User: The target is a phage tail assembly protein from Campylobacterales: MGNTVKVKVGEKEVEMREPKVRDMRVVGNHQSQGELEVHLIANLTGLTVEELDDLTMKEYAPLQKALMGFQS

The starting binder is a nanobody: QVQLQESGGGLVQAGGSLRLSCAASGNIDSINAMGWYRQAPGKEREFVAGIFSGNTHYADSVKGRFTISRDNAKNTVYLQMNSLKPEDTAVYYCAALVLRELRTYWGQGTQVTVSS

Computed backbone of the complex, before any changes:
Amino acid sequence: MGNTVKVKVGEKEVEMREPKVRDMRVVGNHQSQGELEVHLIANLTGLTVEELDDLTMKEYAPLQKALMGFQS
Amino acid sequence: QVQLQESGGGLVQAGGSLRLSCAASGNIDSINAMGWYRQAPGKEREFVAGIFSGNTHYADSVKGRFTISRDNAKNTVYLQMNSLKPEDTAVYYCAALVLRELRTYWGQGTQVTVSS
Repeated sequence: MGNTVKVKVGEKEVEMREPKVRDMRVVGNHQSQGELEVHLIANLTGLTVEELDDLTMKEYAPLQKALMGFQS
Repeated sequence: QVQLQESGGGLVQAGGSLRLSCAASGNIDSINAMGWYRQAPGKEREFVAGIFSGNTHYADSVKGRFTISRDNAKNTVYLQMNSLKPEDTAVYYCAALVLRELRTYWGQGTQVTVSS
């Protein structure tokens, strides 16, 4: 059973799934760590890469914090 | 493989300051985020502060008192801990997140003790 957390992104709320091995197999071919990070978050939230690329760093930060939280 | 080495812990009076350091070695190009967690006796490990792709993150309990920074040339993160309180007493662990592995690497921990 996979966990999810709710993440506030700007004025909206998205759900982020806990990463699984399948998720890493889907995104694992990206060359840079930045591309890997964005594509992984897109896969876990259902946001598109374009939507993520349009976020400010401040809006993006809660998504990063959620990823770190699954690793605790 | 990533290795992490913490330093800078110790005993300090309430209101004092400490600076923790964590040097990363090994496959450092794979690291996406670095930061600090802490664990007090009988409690779960909790997030303290982190640097993730240009953003800094803080637990509410330390915001305004602790500052995380990074020296990219040395692959070292620092935690400047000011206005320390007895409830900050814990073992502080450096952590490095490697997303490609879905893995967090941990240091050995350094004890911080804040006396009243």

Where do they meet?

Advisor: At a mostly helical site. With each chain numbered sequentially, not by an antibody scheme, the binder's CDR2 lies against target Glu37, Gln64 and Met68, while CDR3 covers hydrophobic target residues including Pro19, Met24 and Leu36. CDR1 reaches target Gln33. All structures and effects on binding here are computed, from a prediction model's assessment of the interface, rather than measured.

User: What happens on changing the binder's histidine 57 to leucine and threonine 104 to lysine?

Advisor: This variant is expected to be a stronger binder and becomes the current lead. Leu57 gives up histidine's contacts, including a hydrogen bond to target Gln64, and rests against target Lys65. Where Thr104 only grazes the target, the longer Lys104 hydrogen-bonds to the backbone of target Met68 and Gln71. Either change could be responsible.

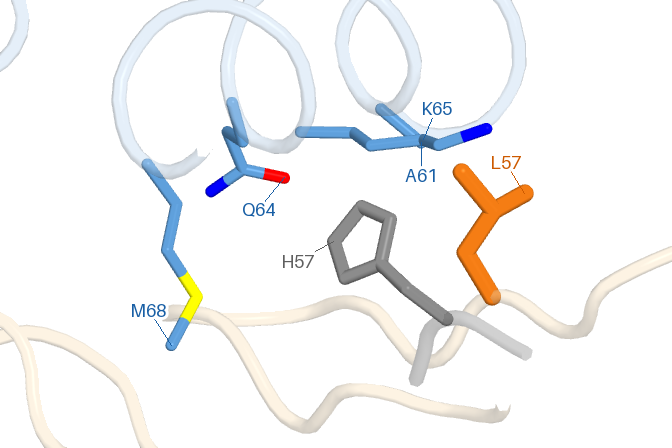
Histidine 57 to leucine, with the old side chain gray, the new one orange, and target Ala61, Gln64, Lys65 and Met68 blue. Each close-up shows one of several predicted models, with close polar atoms joined by dashes; the description keeps to bonds found in a majority of the models.

User: What about asparagine 32 to serine, phenylalanine 52 to methionine and asparagine 55 to arginine?

Advisor: Together they are predicted to be neutral, so the lead stands. Ser32 keeps the hydrogen bond to target Gln33, and Met52 adds contact with target Glu37 and Leu67. Arg55, however, loses asparagine's hydrogen bonds to target Met57 and Gln64. Gains and losses may cancel.

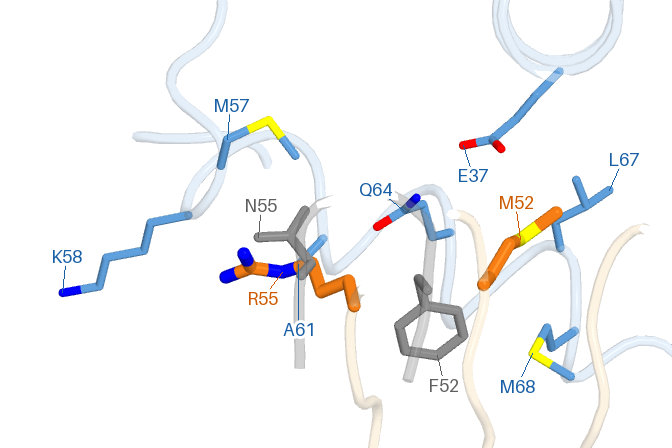
Asparagine 55 to arginine and phenylalanine 52 to methionine, near target Glu37, Met57 and Gln64.

User: And methionine 34 to leucine with leucine 102 to tryptophan?

Advisor: The pair outperforms the lead in silico and is carried forward. Trp102 retains contact with target Pro19 and Met24 and extends to target Leu67, Phe70 and Gln71. Its broad ring plausibly covers this hydrophobic patch better. Leu34 makes no lasting contact, though it could help indirectly.

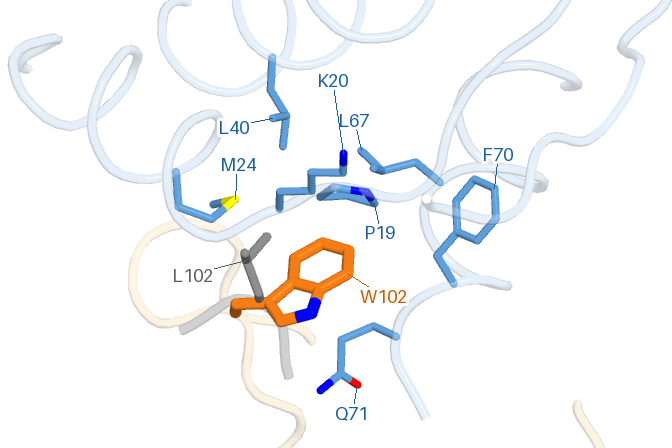
Leucine 102 to tryptophan, among target Pro19, Met24, Leu67 and Phe70.

User: How do serine 53 to threonine and arginine 100 to aspartate fare?

Advisor: They are computed to be highly unfavorable. Thr53 loses serine's hydrogen bond to target Glu37. Arg100 donates hydrogen bonds to the backbone of target Gly28 and His30 and lies along target Leu36, whereas the short, acidic Asp100 only brushes that leucine. Both losses may matter.

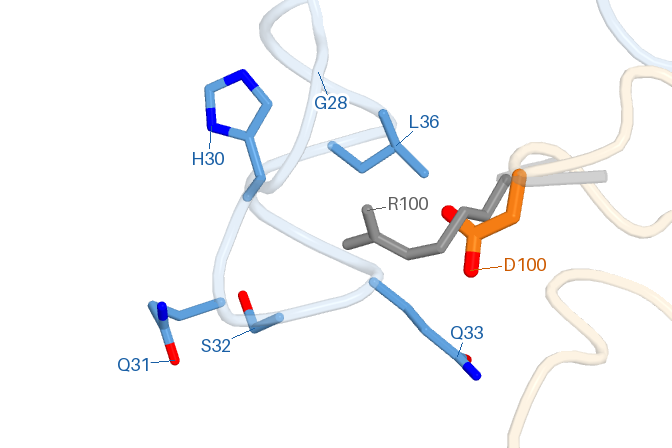
Arginine 100 to aspartate, beside target Gly28, His30 and Leu36.

User: What of phenylalanine 52 to leucine with serine 53 to alanine?

Advisor: This is expected to be a much weaker binder. Leu52 still touches target Gln64 and Met68 but no longer target Glu37, and Ala53 has no hydroxyl to bond with that glutamate. Losing both contacts with it is a plausible cause.

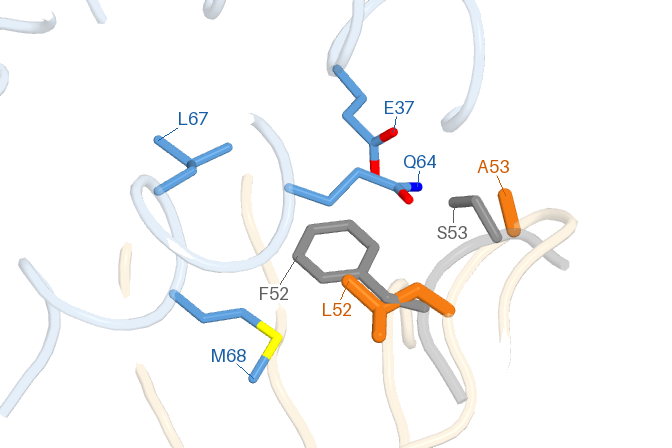
Phenylalanine 52 to leucine and serine 53 to alanine, near target Glu37, Gln64 and Met68.

User: Suppose the changes are phenylalanine 52 to valine, glycine 54 to isoleucine and leucine 57 to serine.

Advisor: That variant underperforms badly in silico. It cannot be placed reliably on the target, so its contacts are unknown. Smaller side chains at 52 and 57 may give up packing along the target helix bearing Ala61 and Met68, while isoleucine could restrict a loop shape that glycine allows.

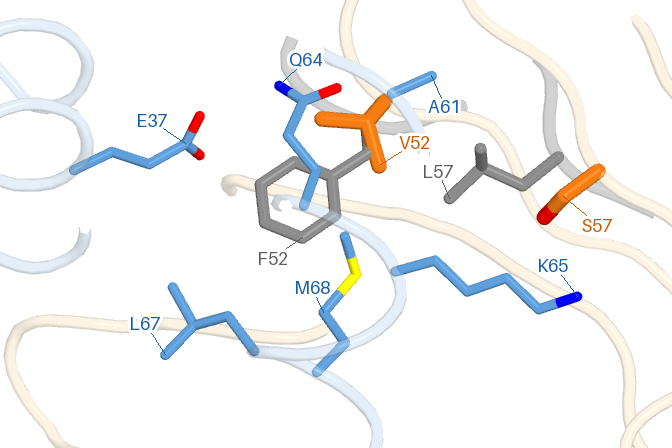
Phenylalanine 52 to valine and leucine 57 to serine, with target Glu37, Ala61, Lys65 and Met68.

User: What about serine 53 to arginine, leucine 57 to methionine and leucine 97 to tryptophan?

Advisor: The combination is predicted to be deleterious. Arg53 replaces a hydrogen bond with a salt bridge to target Glu37, Met57 keeps leucine's contacts, and Trp97 adds a hydrogen bond to target Gln71. These apparent gains do not explain the result. Binder Phe52 does lose its contact with target Glu37 and its bond to target Gln64, so the added bulk may displace CDR2.

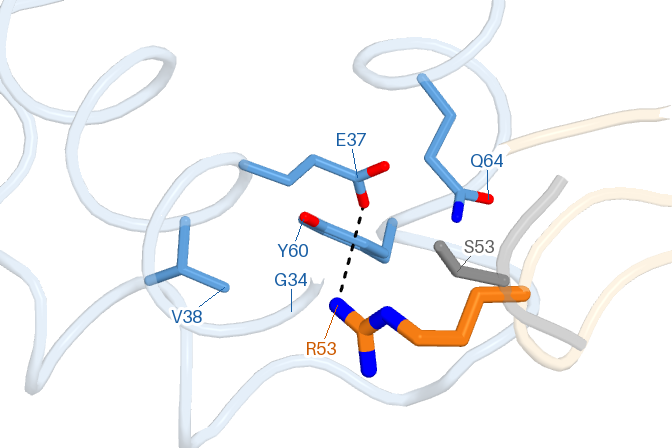
Serine 53 to arginine, beside target Gly34, Glu37 and Gln64.

User: And asparagine 32 to serine, threonine 56 to proline and arginine 103 to lysine?

Advisor: These are computed to be favorable, and the variant becomes the current lead. Ser32 hydrogen-bonds to target Gln33, which Asn32 only skims in the preceding lead. Positions 56 and 103 have little or no target contact before or after. That suggests serine helps, although its effect is not isolated.

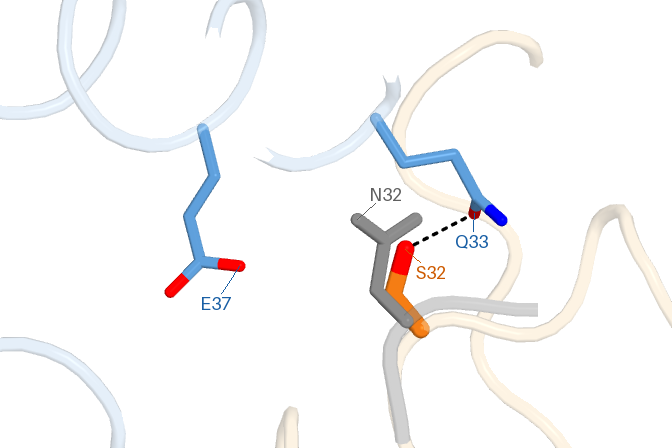
Asparagine 32 to serine, near target Gln33 and Glu37.

User: What follows from phenylalanine 52 to methionine, proline 56 to threonine and lysine 103 to arginine?

Advisor: The result is expected to be a stronger binder and takes over as lead, with 56 and 103 back to their starting residues. Met52 keeps phenylalanine's contacts with target Glu37, Gln64 and Met68. Binder Ala33 and Tyr37 now engage target Met68, and binder Ser30 bonds to target Gln33, though some CDR3 contacts disappear. Flexible methionine may let the surfaces settle differently. Ser32 and Met52 also occur in the neutral variant, where Arg55 or the different background may mask a benefit.

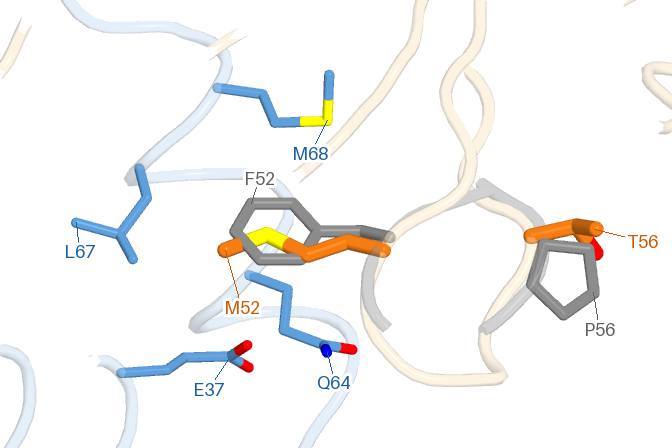
Phenylalanine 52 to methionine and proline 56 to threonine, with target Glu37, Gln64 and Met68.

User: How about leucine 99 to aspartate and arginine 100 to histidine?

Advisor: They are predicted to be strongly deleterious, and no dependable complex emerges. Leu99 lies against target Leu36 and Glu37, so aspartate would put a negative charge beside a hydrophobic residue and another acid. Histidine probably cannot reproduce arginine's bonds to the backbone of target Gly28, His30 and Gln31.

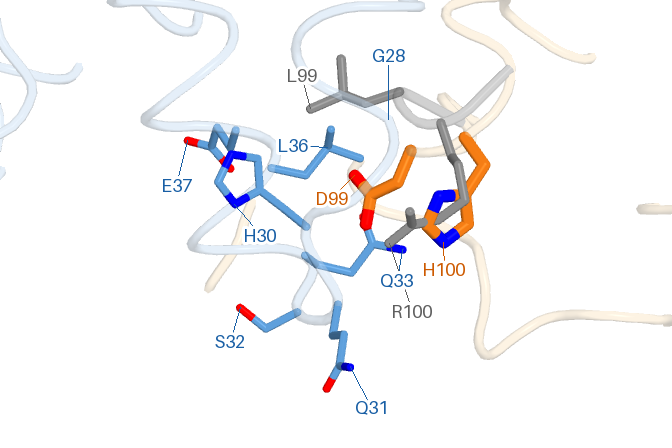
Leucine 99 to aspartate and arginine 100 to histidine, overlaid on the lead's pose near target Gly28, His30, Leu36 and Glu37.

User: What about methionine 52 to arginine, asparagine 55 to arginine and tryptophan 102 to leucine?

Advisor: In silico, this underperforms by a wide margin, and its placement is uncertain. Judging from the lead, it would put a charge against target Met68, remove asparagine's hydrogen bonds and cover less of the patch around target Phe70.

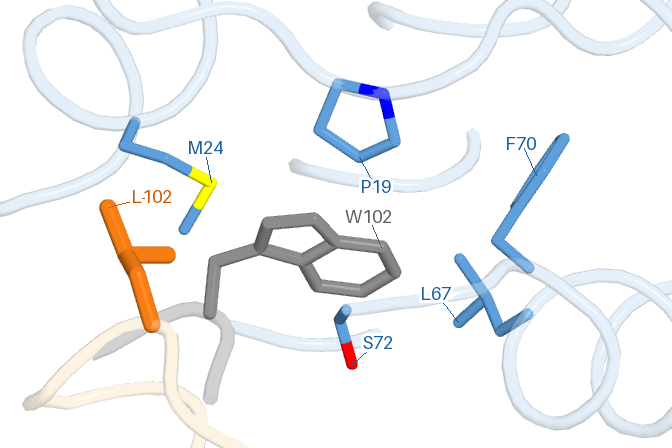
Tryptophan 102 to leucine, overlaid on the lead's pose among target Pro19, Met24, Leu67 and Phe70.

User: And methionine 52 to asparagine, tyrosine 58 to tryptophan and arginine 103 to aspartate?

Advisor: This set is computed to be very unfavorable, with no trustworthy binding geometry. Short, polar asparagine may be a poor substitute for methionine against target Met68. Tyr58 bonds to target Lys65 through its own backbone and Arg103 hardly reaches the target, so contacts say little about those two changes.

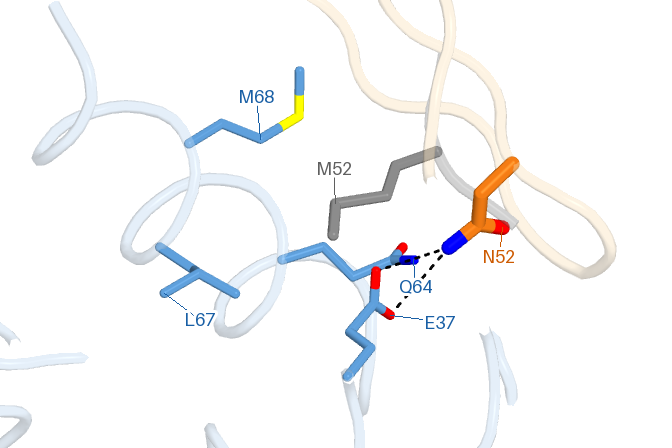
Methionine 52 to asparagine, with target Glu37, Gln64, Leu67 and Met68.

User: What do serine 53 to glycine and leucine 57 to tryptophan do?

Advisor: They are expected to make a far weaker binder. Trp57 keeps leucine's partners, adds target Met68 and bonds to the backbone of target Ala61. But Gly53 loses the bond to target Glu37, and binder Ser30 and Tyr37 lose hydrogen bonds too. The missing hydroxyl, a looser loop or the bulky ring could each contribute.

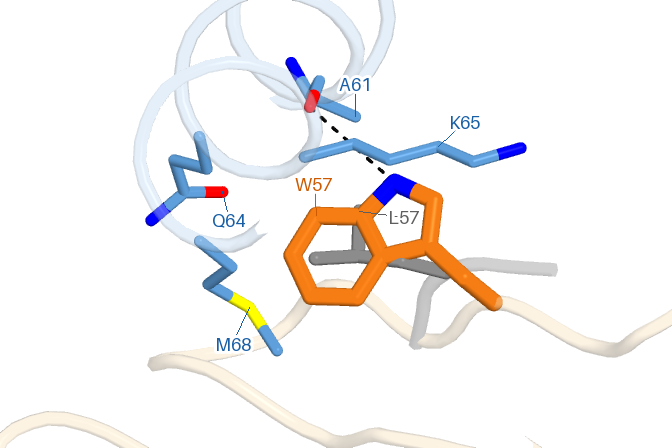
Leucine 57 to tryptophan, beside target Ala61, Gln64, Lys65 and Met68.

User: Consider leucine 34 to isoleucine, glycine 50 to arginine and serine 53 to arginine.

Advisor: The predicted effect is severely deleterious, and the binding mode is unresolved. Gly50 sits just within reach of target Met68, where there may be no room for arginine. Ser53's hydroxyl, the partner of target Glu37, is also gone.

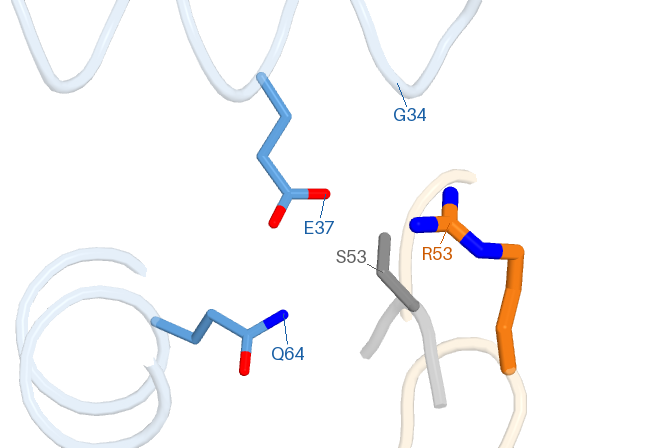
Serine 53 to arginine, overlaid on the lead's pose near target Gly34, Glu37 and Gln64.

User: What about tryptophan 102 to leucine with lysine 104 to serine?

Advisor: The variant underperforms the lead in silico. Leu102 holds on to target Pro19 and Met24 but falls short of target Leu67 and Phe70. Ser104 trades lysine's bonds to the backbone of target Met68 and Phe70 for one to target Gln71. Both fit the idea that reach matters here.

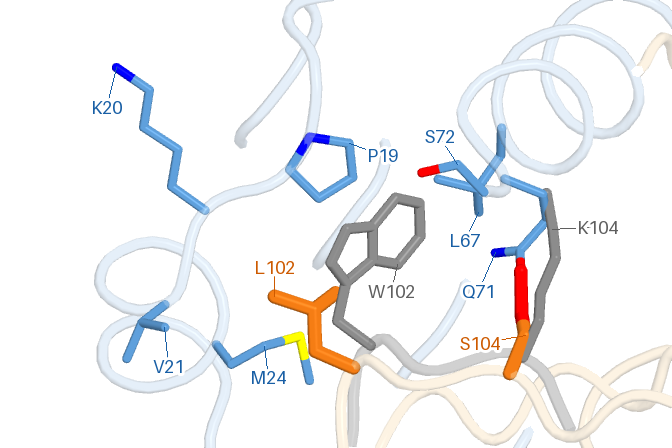
Tryptophan 102 to leucine and lysine 104 to serine, with target Pro19, Met24, Leu67 and Gln71.

User: And serine 30 to lysine with methionine 52 to tyrosine?

Advisor: A much weaker binder is expected, with no convincing fit to the target. Ser30 bonds to target Gln33 through its own backbone, which lysine could in principle preserve. Since earlier leads accommodate phenylalanine at 52, tyrosine's extra hydroxyl may be the difficulty, but Lys30 cannot be ruled out.

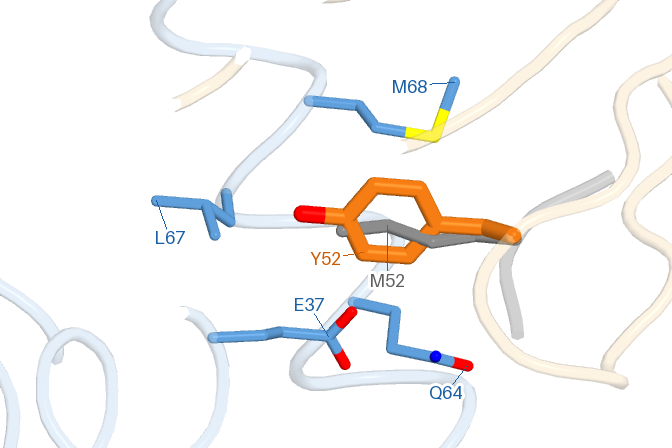
Methionine 52 to tyrosine, near target Glu37, Gln64, Leu67 and Met68.

User: How do leucine 34 to glycine, glycine 50 to aspartate and serine 53 to arginine fare?

Advisor: They are computed to be strongly unfavorable, and the complex is too uncertain to interpret. Position 34 usually points into a nanobody's core, so glycine may destabilize the fold. Asp50 would bring charge near target Met68, and Arg53 again replaces the small partner of target Glu37.

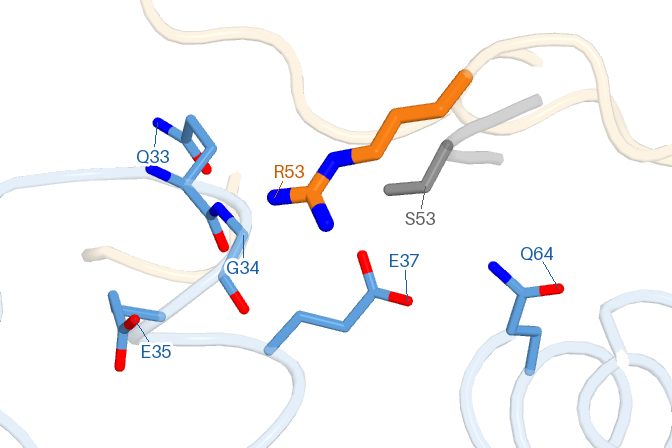
Serine 53 to arginine, overlaid on the lead's pose near target Gln33, Glu35, Glu37 and Gln64.

User: Which design comes out best overall?

Advisor: The current lead, which is expected to be a much stronger binder than the starting nanobody: QVQLQESGGGLVQAGGSLRLSCAASGNIDSISALGWYRQAPGKEREFVAGIMSGNTLYADSVKGRFTISRDNAKNTVYLQMNSLKPEDTAVYYCAALVLREWRKYWGQGTQVTVSS

It carries asparagine 32 to serine, methionine 34 to leucine, phenylalanine 52 to methionine, histidine 57 to leucine, leucine 102 to tryptophan and threonine 104 to lysine. Its interface is predicted with confidence.

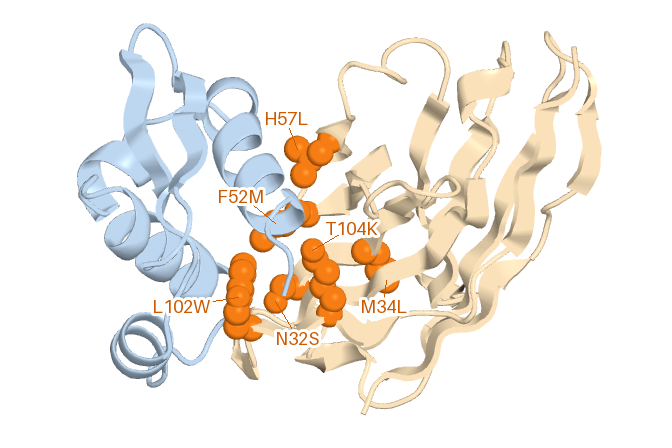
The whole complex, with the target pale blue, the binder pale orange and side chains that differ from the start as orange spheres.

User: What does this target want from a binder?

Advisor: The predictions favor hydrophobic coverage bordered by well-placed hydrogen bonds, though the changes come in groups, so each position's role is inferred.

In CDR2, they favor methionine at 52, with phenylalanine also accommodated, against target Glu37, Gln64 and Met68. Beside it they favor a small hydrogen-bond donor for target Glu37: every variant replacing Ser53 underperforms in silico. Binder Asn55 bonds to target Met57 and Gln64, and the moderately sized Leu57 lies along the same helix.

In CDR3, they favor hydrophobic Leu99 against target Leu36, a large aromatic at 102 spanning target Pro19, Met24, Leu67 and Phe70, and the long donors Arg100 and Lys104 to reach the target's backbone. In CDR1, small, polar Ser32 suits target Gln33.

They disfavor variants with acidic residues at 99 or 100, charged replacements for Gly50, or shorter or more polar side chains at 52. Extra contacts from bulky residues at 53, 57 or 97 bring no predicted gain in the variants where existing CDR2 hydrogen bonds are lost.